# Mutating a minibinder against glycine cleavage system H protein

The target is bacterial glycine cleavage system H protein.

Target sequence: MPSPDDRRYLESHEWHKPEGDLITIGLSQFAVDELADVTYVEFTQAEGAIKAGESFGEIESVKATSDLYCGVDGTIVETNQQVIDNPALVNEDPFGSGWLIRVKPDAADAVEKLMAAEDYDKQAEG

Starting binder sequence: SAEEERFNTLRAALYKNIAELERALREGASRKAIKKIVYRGLSLARLLAAIDPRLADLAERVEVSATSYRAGGNLDDAREVIRLHKQI

The predicted pose of the binder on its target:
């Protein structure tokens, strides 16, 4: 299944979707499939500065633990409390209600530097 | 079946988590460390109950104790989580 093309991707599988003046970040279906059942999600901060390449949290599943990376410079303005309270939401709807954080980017075009869906899908499947 | 294998994997993870919580309590782990183990256990209980609805009451009771632990840090709530998990 092709990844949504309305957002951009990191090699580490975090999608970055522009929504108004914010960027919403979550995990691709490929990442979720590799993790299997997600059991715990934690964010390093509820709000505050973040830099591209910096971890914003960690995710645990029955199979693995992984850090979560942000692809843009900006300010975290929201974390998804529903995912903290019910981590299975990441498995159930990774591109929708399973979102993780929202960032106000320092540069309006920050997401354009990230991988387009087609290139990400080739990389993730390869 | 794939569902039976998934259930068994989740149940094994739950029992590993029980042992981890027991050790954390015995060794006087931090409130943050215990909270993480308690909440992982709640997630596992919910996933098991989604497969086997007969576990729904136990999962709900786990949620009550886990939520109480997060609010107050009372170790009796963590011990109750262990007691409930062992019935699964």
């Amino acid at each position: 299944m092709p990844s949504p093309d309305d957002r951009r991707y990191l090699e580490s599988h975090e999608w970055h979707k522009p929504e108004g003046d914010l960027i919403t970040i979550g995990l691709s279906q490929f990442a979720v499939d590799e993790l299997a059942d997600v059991t715990y999600v934690e964010f390093t901060q509820a709000e505050g500065a973040i830099k591209a390449g910096e971890s914003f949290g960690e995710i645990e599943s029955v199979k693995a633990t992984s850090d979560l990376y942000c692809g843009v410079d900006g300010t975290i303005v929201e974390t998804n409390q529903q995912v903290i309270d019910n981590p299975a939401l990441v498995n159930e709807d990774p591109f929708g209600s399973g979102w993780l954080i929202r960032v106000k980017p320092d540069a309006a075009d920050a997401v354009e530097k990230l991988m387009a869906a087609e290139d990400y899908d080739k990389q993730a499947e390869g | 079946s794939a569902e039976e294998e998934r259930f068994n994997t989740l149940r094994a993870a739950l029992y590993k988590n029980i042992a981890e919580l027991e050790r954390a309590l015995r060794e006087g782990a931090s409130r943050k460390a215990i909270k993480k183990i308690v909440y992982r256990g709640l997630s596992l209980a919910r996933l098991l109950a989604a497969i086997d609805p007969r576990l729904a009451d136990l999962a709900e009771r786990v949620e009550v104790s886990a939520t109480s632990y997060r609010a107050g840090g009372n170790l009796d709530d963590a011990r109750e989580v262990i007691r409930l998990h062992k019935q699964i």

All structures and binding effects here are computed with a model, not measured.

## Helix 2 and its surroundings

The first candidate carries L47→F, at a helix 2 leucine that rests against target D37. Predicted affinity is essentially unchanged. The ring also reaches target V38 and A88, without evident benefit, and the parent sequence keeps leucine.

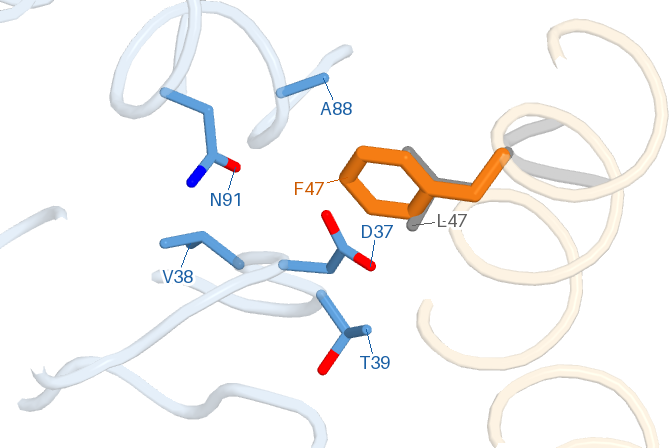
Binder L47→F near target D37, V38 and A88, with the old side chain gray, the new one orange and target residues blue. Here and below, any dashes link polar atoms that lie close in one sampled model; the text goes by what most predictions agree on, which may be fewer bonds.

K35→E + H85→A changes binder residues in helices 2 and 4, neither in steady contact with the target. The pair is expected to enhance affinity and enters the parent sequence. The new residues make no steady contact either, so direct interactions do not explain the gain. Removing positive charge might ease repulsion within the lysine- and arginine-rich helix 2.

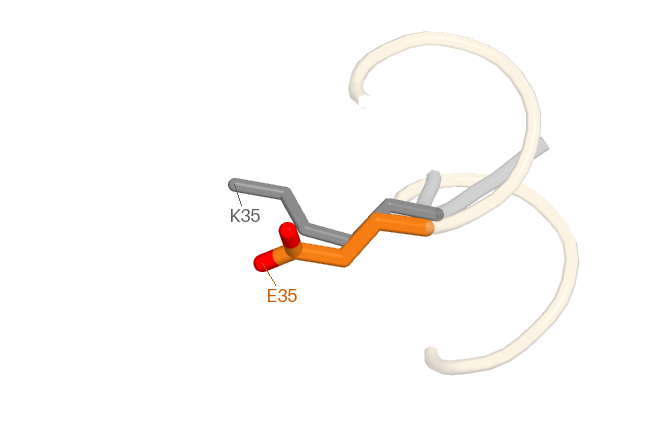
Binder K35→E, with no target residue close enough to draw.

In L10→Y + S43→N, the binder's helix 1 leucine touches target D37, while its helix 2 serine lies against target T39 and hydrogen-bonds to that backbone. This candidate is predicted to bind far more weakly. Yet Y10 hydrogen-bonds to target D37 and reaches V62, and N43 keeps the backbone bond while adding target P87. Either larger residue may crowd the interface, though the contacts show no clear cause.

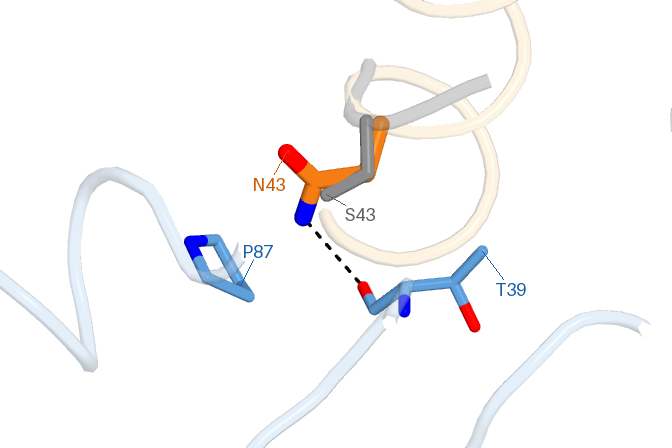
Binder S43→N beside target T39 and P87.

R6→A + K32→S replaces the binder's salt-bridge partners for target D37 and E42, respectively. A large drop in affinity is predicted. Both bridges vanish, and binder L10 loses its hold on D37. Lost charge pairing is the likely cause, but the two mutations cannot be separated here.

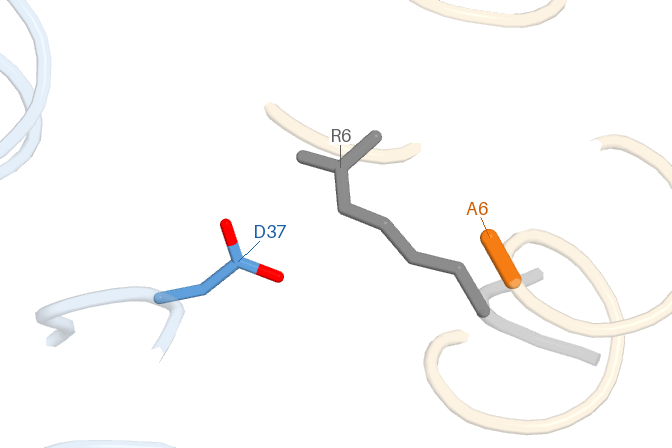
Binder R6→A near target D37.

Next comes R40→G + S43→H, at the binder arginine paired with target E60 and the serine bonded to target T39. The combination is expected to reduce affinity sharply. The binder adopts a different pose, with G40 making no steady contact and H43 meeting target S61, K63 and A64. A lost salt bridge, a helix-destabilizing glycine and a bulky ring could each contribute.

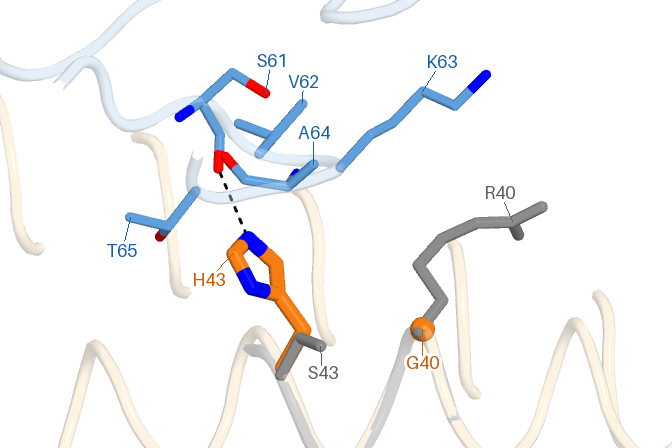
Binder R40→G + S43→H near target S61, K63 and A64, with the old binder laid onto the new pose.

L47→F now goes into the parent sequence containing E35 and A85, where the leucine still touches target D37. The candidate is predicted to bind more tightly and is carried forward. The ring again spans target D37, V38 and A88, and binder R46 gains contact with target N86. Broader packing may help, although the same ring contacts made no difference earlier, so the benefit seems to depend on context.

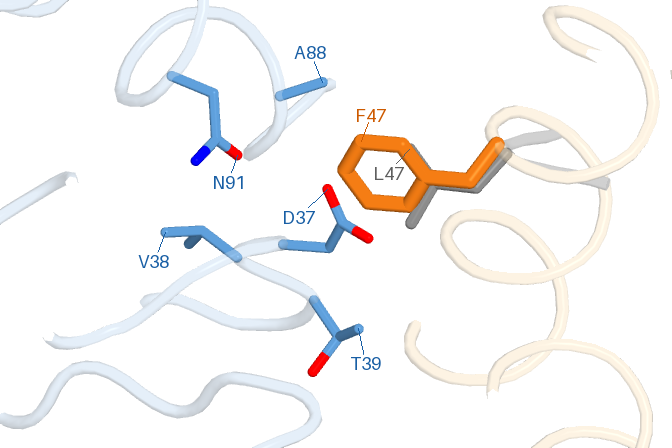
Binder L47→F beside target D37, V38 and A88.

S43→G + R46→F alters the binder serine bonded to the target T39 backbone and the arginine that bonds to the target D85 backbone and touches N86. Predicted binding is much weaker, and the model cannot place the binder reliably. Neither replacement has a side chain able to hydrogen-bond, which may leave the middle of helix 2 unanchored.

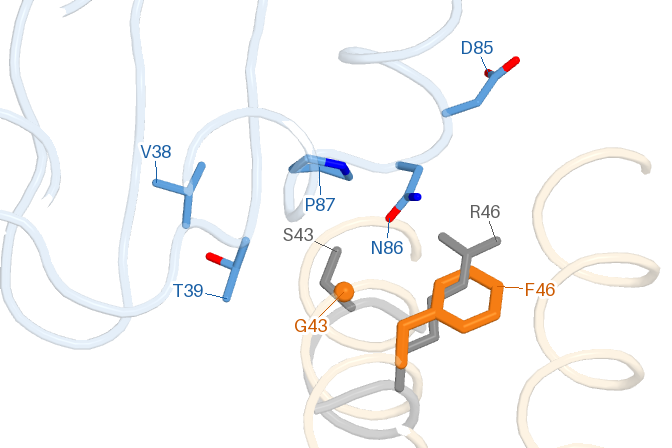
Binder S43→G + R46→F near target T39, D85 and N86.

## Around target T39, Y40 and E60

In Y39→W + R40→K, the binder tyrosine lies against target Y40 and the arginine pairs with target E60. Together the mutations are expected to enhance affinity, and both join the parent sequence.

W39 keeps the contact with target Y40, leans on D85 and hydrogen-bonds to the backbone of I84 and D85. K40 retains the salt bridge and also lies along target T39 and Y40. Elsewhere, binder E35 gains a hydrogen bond to target Y40, while binder R46 leaves target N86. The indole's broad face and NH donor, and lysine's flexible chain, plausibly fit this surface better, though neither mutation is tested alone.

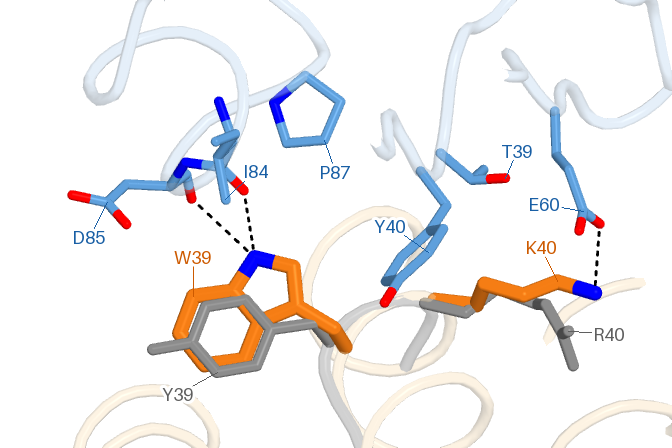
Binder Y39→W + R40→K among target T39, Y40, E60, I84 and D85.

K40→R + F47→N changes the binder lysine contacting target T39, Y40 and E60, and the ring covering target D37, V38 and A88. This candidate is predicted to bind more weakly. R40 keeps only the salt bridge, and polar N47 just grazes target D37 and V38. Reduced packing at either site could be responsible.

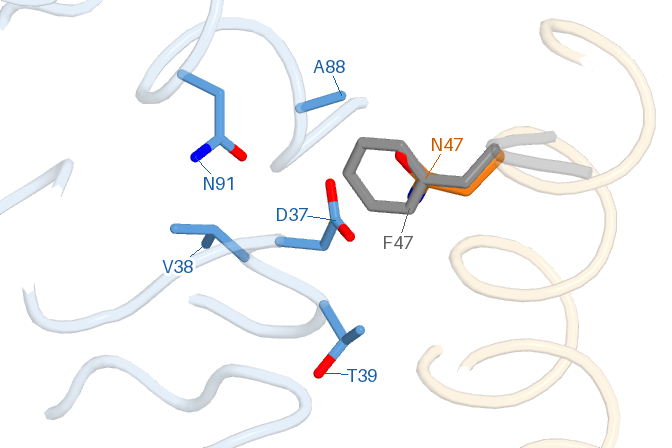
Binder F47→N near target D37, V38 and A88.

Binder K36 lies against target Y40 and E60 and forms a salt bridge with the latter. With K36→R, expected affinity holds steady, and lysine stays. Arginine still touches Y40 and pairs with target E42, E58 and E60. Either positive side chain seems to suit this acidic patch, with no evident reward for the extra bridges.

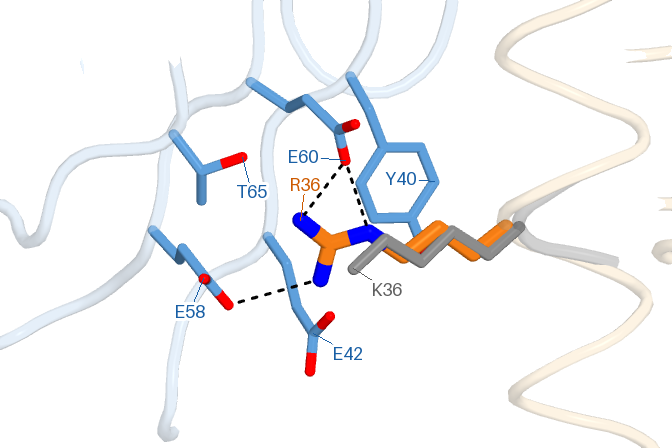
Binder K36→R among target Y40, E42, E58 and E60.

L44→Q replaces a binder leucine nestled against target T39. The mutation is expected to reduce affinity. Glutamine only brushes the threonine, and binder K40 loses its T39 contact too. A nonpolar side chain probably covers the threonine's methyl group better than an amide can.

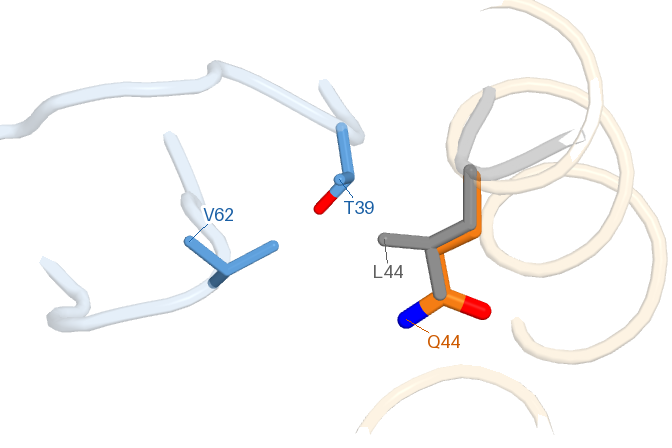
Binder L44→Q near target T39 and V62.

A13→L + K36→Q combines a change at a helix 1 alanine, which scarcely reaches target V62, with one at the lysine contacting target Y40 and E60. Weaker binding is predicted. L13 now meets V62, while Q36 keeps Y40 and trades the E60 salt bridge for a hydrogen bond. Binder R70 gains a bond to the target I84 backbone, but binder L10 and K40 lose target D37 and T39, respectively. The missing charge is a plausible cause, as is a shift forced by the larger leucine.

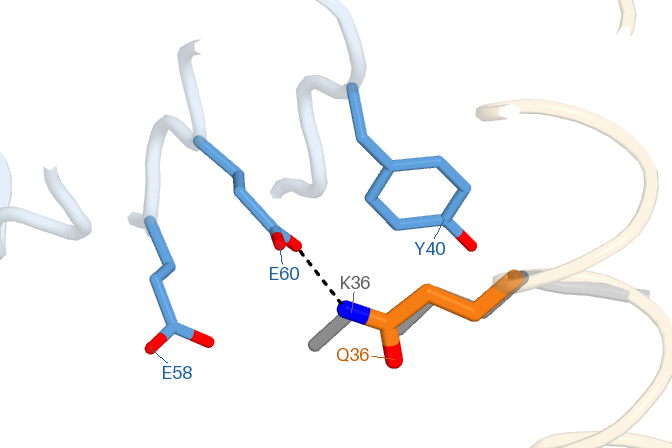
Binder K36→Q near target Y40, E58 and E60.

K36→F puts an aromatic ring in place of the binder lysine at target Y40 and E60. The candidate is predicted to bind far more weakly, and no dependable pose emerges. Phenylalanine could in principle stack on tyrosine, but it cannot pair with the surrounding glutamates.

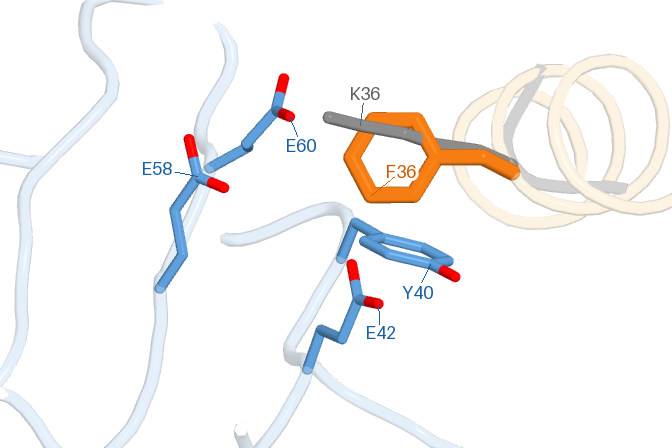
Binder K36→F laid onto the parent pose, near target Y40, E42, E58 and E60.

## Facing target D85 and A88

Binder R46 hydrogen-bonds to the backbone of target D85. R46→Y is expected to reduce affinity greatly. Tyrosine finds no steady contact, suggesting that arginine's reach and hydrogen-bond donors matter here, and perhaps its charge near the aspartate. This fits the earlier result with phenylalanine, where position 43 also changes.

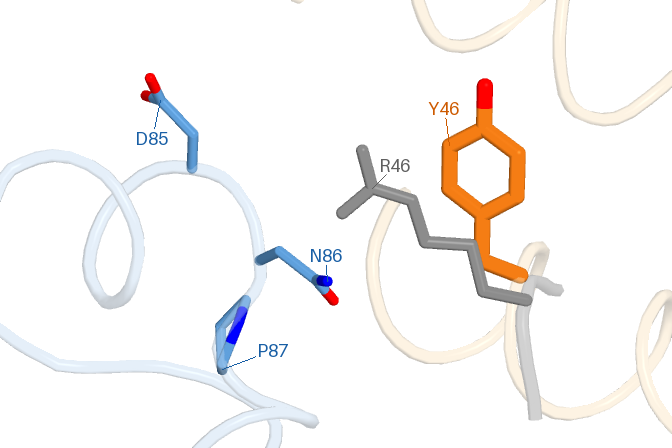
Binder R46→Y near target D85, N86 and P87.

F47→L + E60→R changes the ring over target D37, V38 and A88, plus the binder's own E60, a helix 3 residue with no steady target contact. Predicted binding is about the same, so the parent sequence stands. L47 touches only D37, and R60 makes no steady contact. Leucine appears tolerable, unless the charge reversal masks a loss.

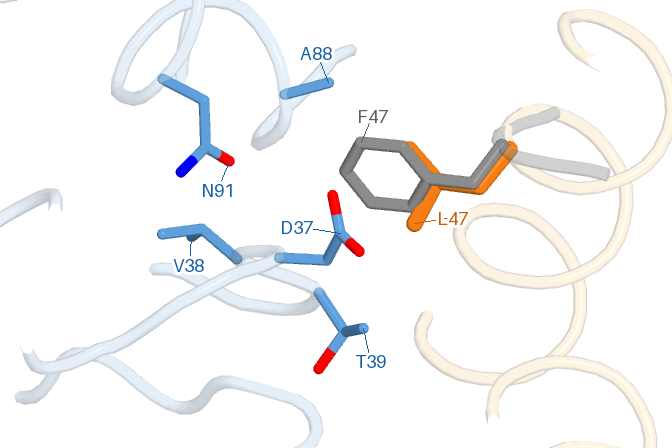
Binder F47→L near target D37, V38 and A88.

## The acidic patch beside target Y40

K36→E reverses the charge of the binder residue that touches target Y40 and pairs with target E60. The model predicts much weaker binding and settles on no reliable pose. A carboxylate here would probably be repelled by target E42, E58 and E60.

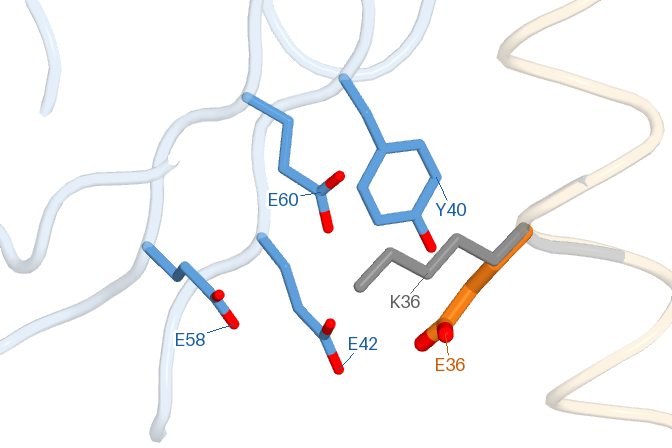
Binder K36→E laid onto the parent pose, near target Y40, E42, E58 and E60.

K32→M replaces the binder lysine paired with target E42. Little change in affinity is expected, and the mutation is not kept. Methionine makes no steady contact, so this bridge looks dispensable. That points toward R6 as the larger factor in R6→A + K32→S, although both the substitution and the parent sequence differ.

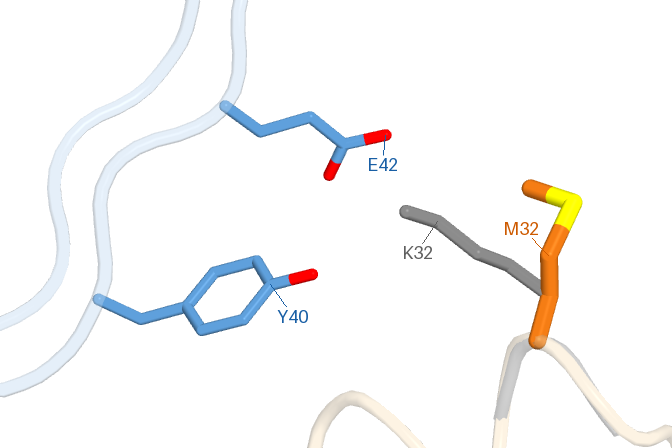
Binder K32→M near target Y40 and E42.

K36→V swaps the binder lysine at target Y40 and E60 for a short, branched residue. This candidate is predicted to bind far more weakly. Valine still touches Y40 but loses E60, so nonpolar contact alone seems insufficient.

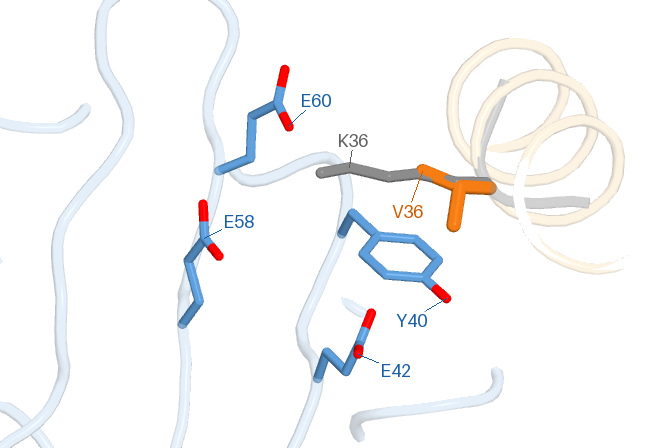
Binder K36→V near target Y40, E42, E58 and E60.

K36→S places a small polar residue at that binder position, where lysine contacts target Y40 and E60. Expected affinity falls steeply. Serine also keeps only Y40, probably lacking both the length and the charge to engage the glutamates.

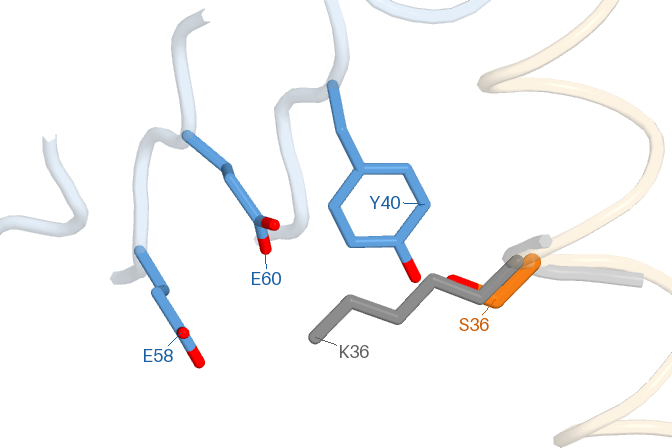
Binder K36→S near target Y40, E58 and E60.

## What the target wants from a binder

The best design overall carries K35→E + Y39→W + R40→K + L47→F + H85→A. It has a confidently modelled interface and is predicted to bind far more tightly than the starting binder.

Final binder sequence: SAEEERFNTLRAALYKNIAELERALREGASRKAIEKIVWKGLSLARFLAAIDPRLADLAERVEVSATSYRAGGNLDDAREVIRLAKQI

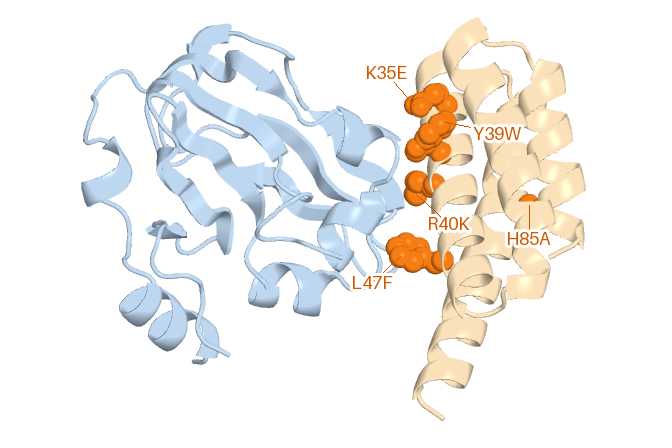
The final complex, with the target pale blue, the binder pale orange and side chains that differ from the start as orange spheres.

The predictions favor a binder whose helix 2 presents long, positive side chains to the target's acidic surface. Position 36 is the clearest case, needing lysine or arginine to reach target E60. Binder R46 is favored at the target D85 backbone. On helix 1, binder R6 and L10 meet target D37 and look worth keeping, though each is changed only in a pair. Binder R70 on helix 3 pairs with target D85 but is never mutated, and the bridge from binder K32 appears optional.

Close packing complements these charges. The favored combination has binder W39 between target Y40 and D85, K40 along target T39, Y40 and E60, and nonpolar L44 against T39. Position 47 suits a hydrophobic residue, with phenylalanine ahead of leucine in only one setting. Small, polar S43 at the target T39 backbone is the safest choice, since every candidate replacing it, always alongside another mutation, is predicted to bind much more weakly.

The predictions argue against neutral or acidic residues at binder position 36, aromatics at 46, and polar amides at 44 and possibly 47. They also caution against judging a mutation by its added contacts, which can accompany unchanged or lower predicted affinity.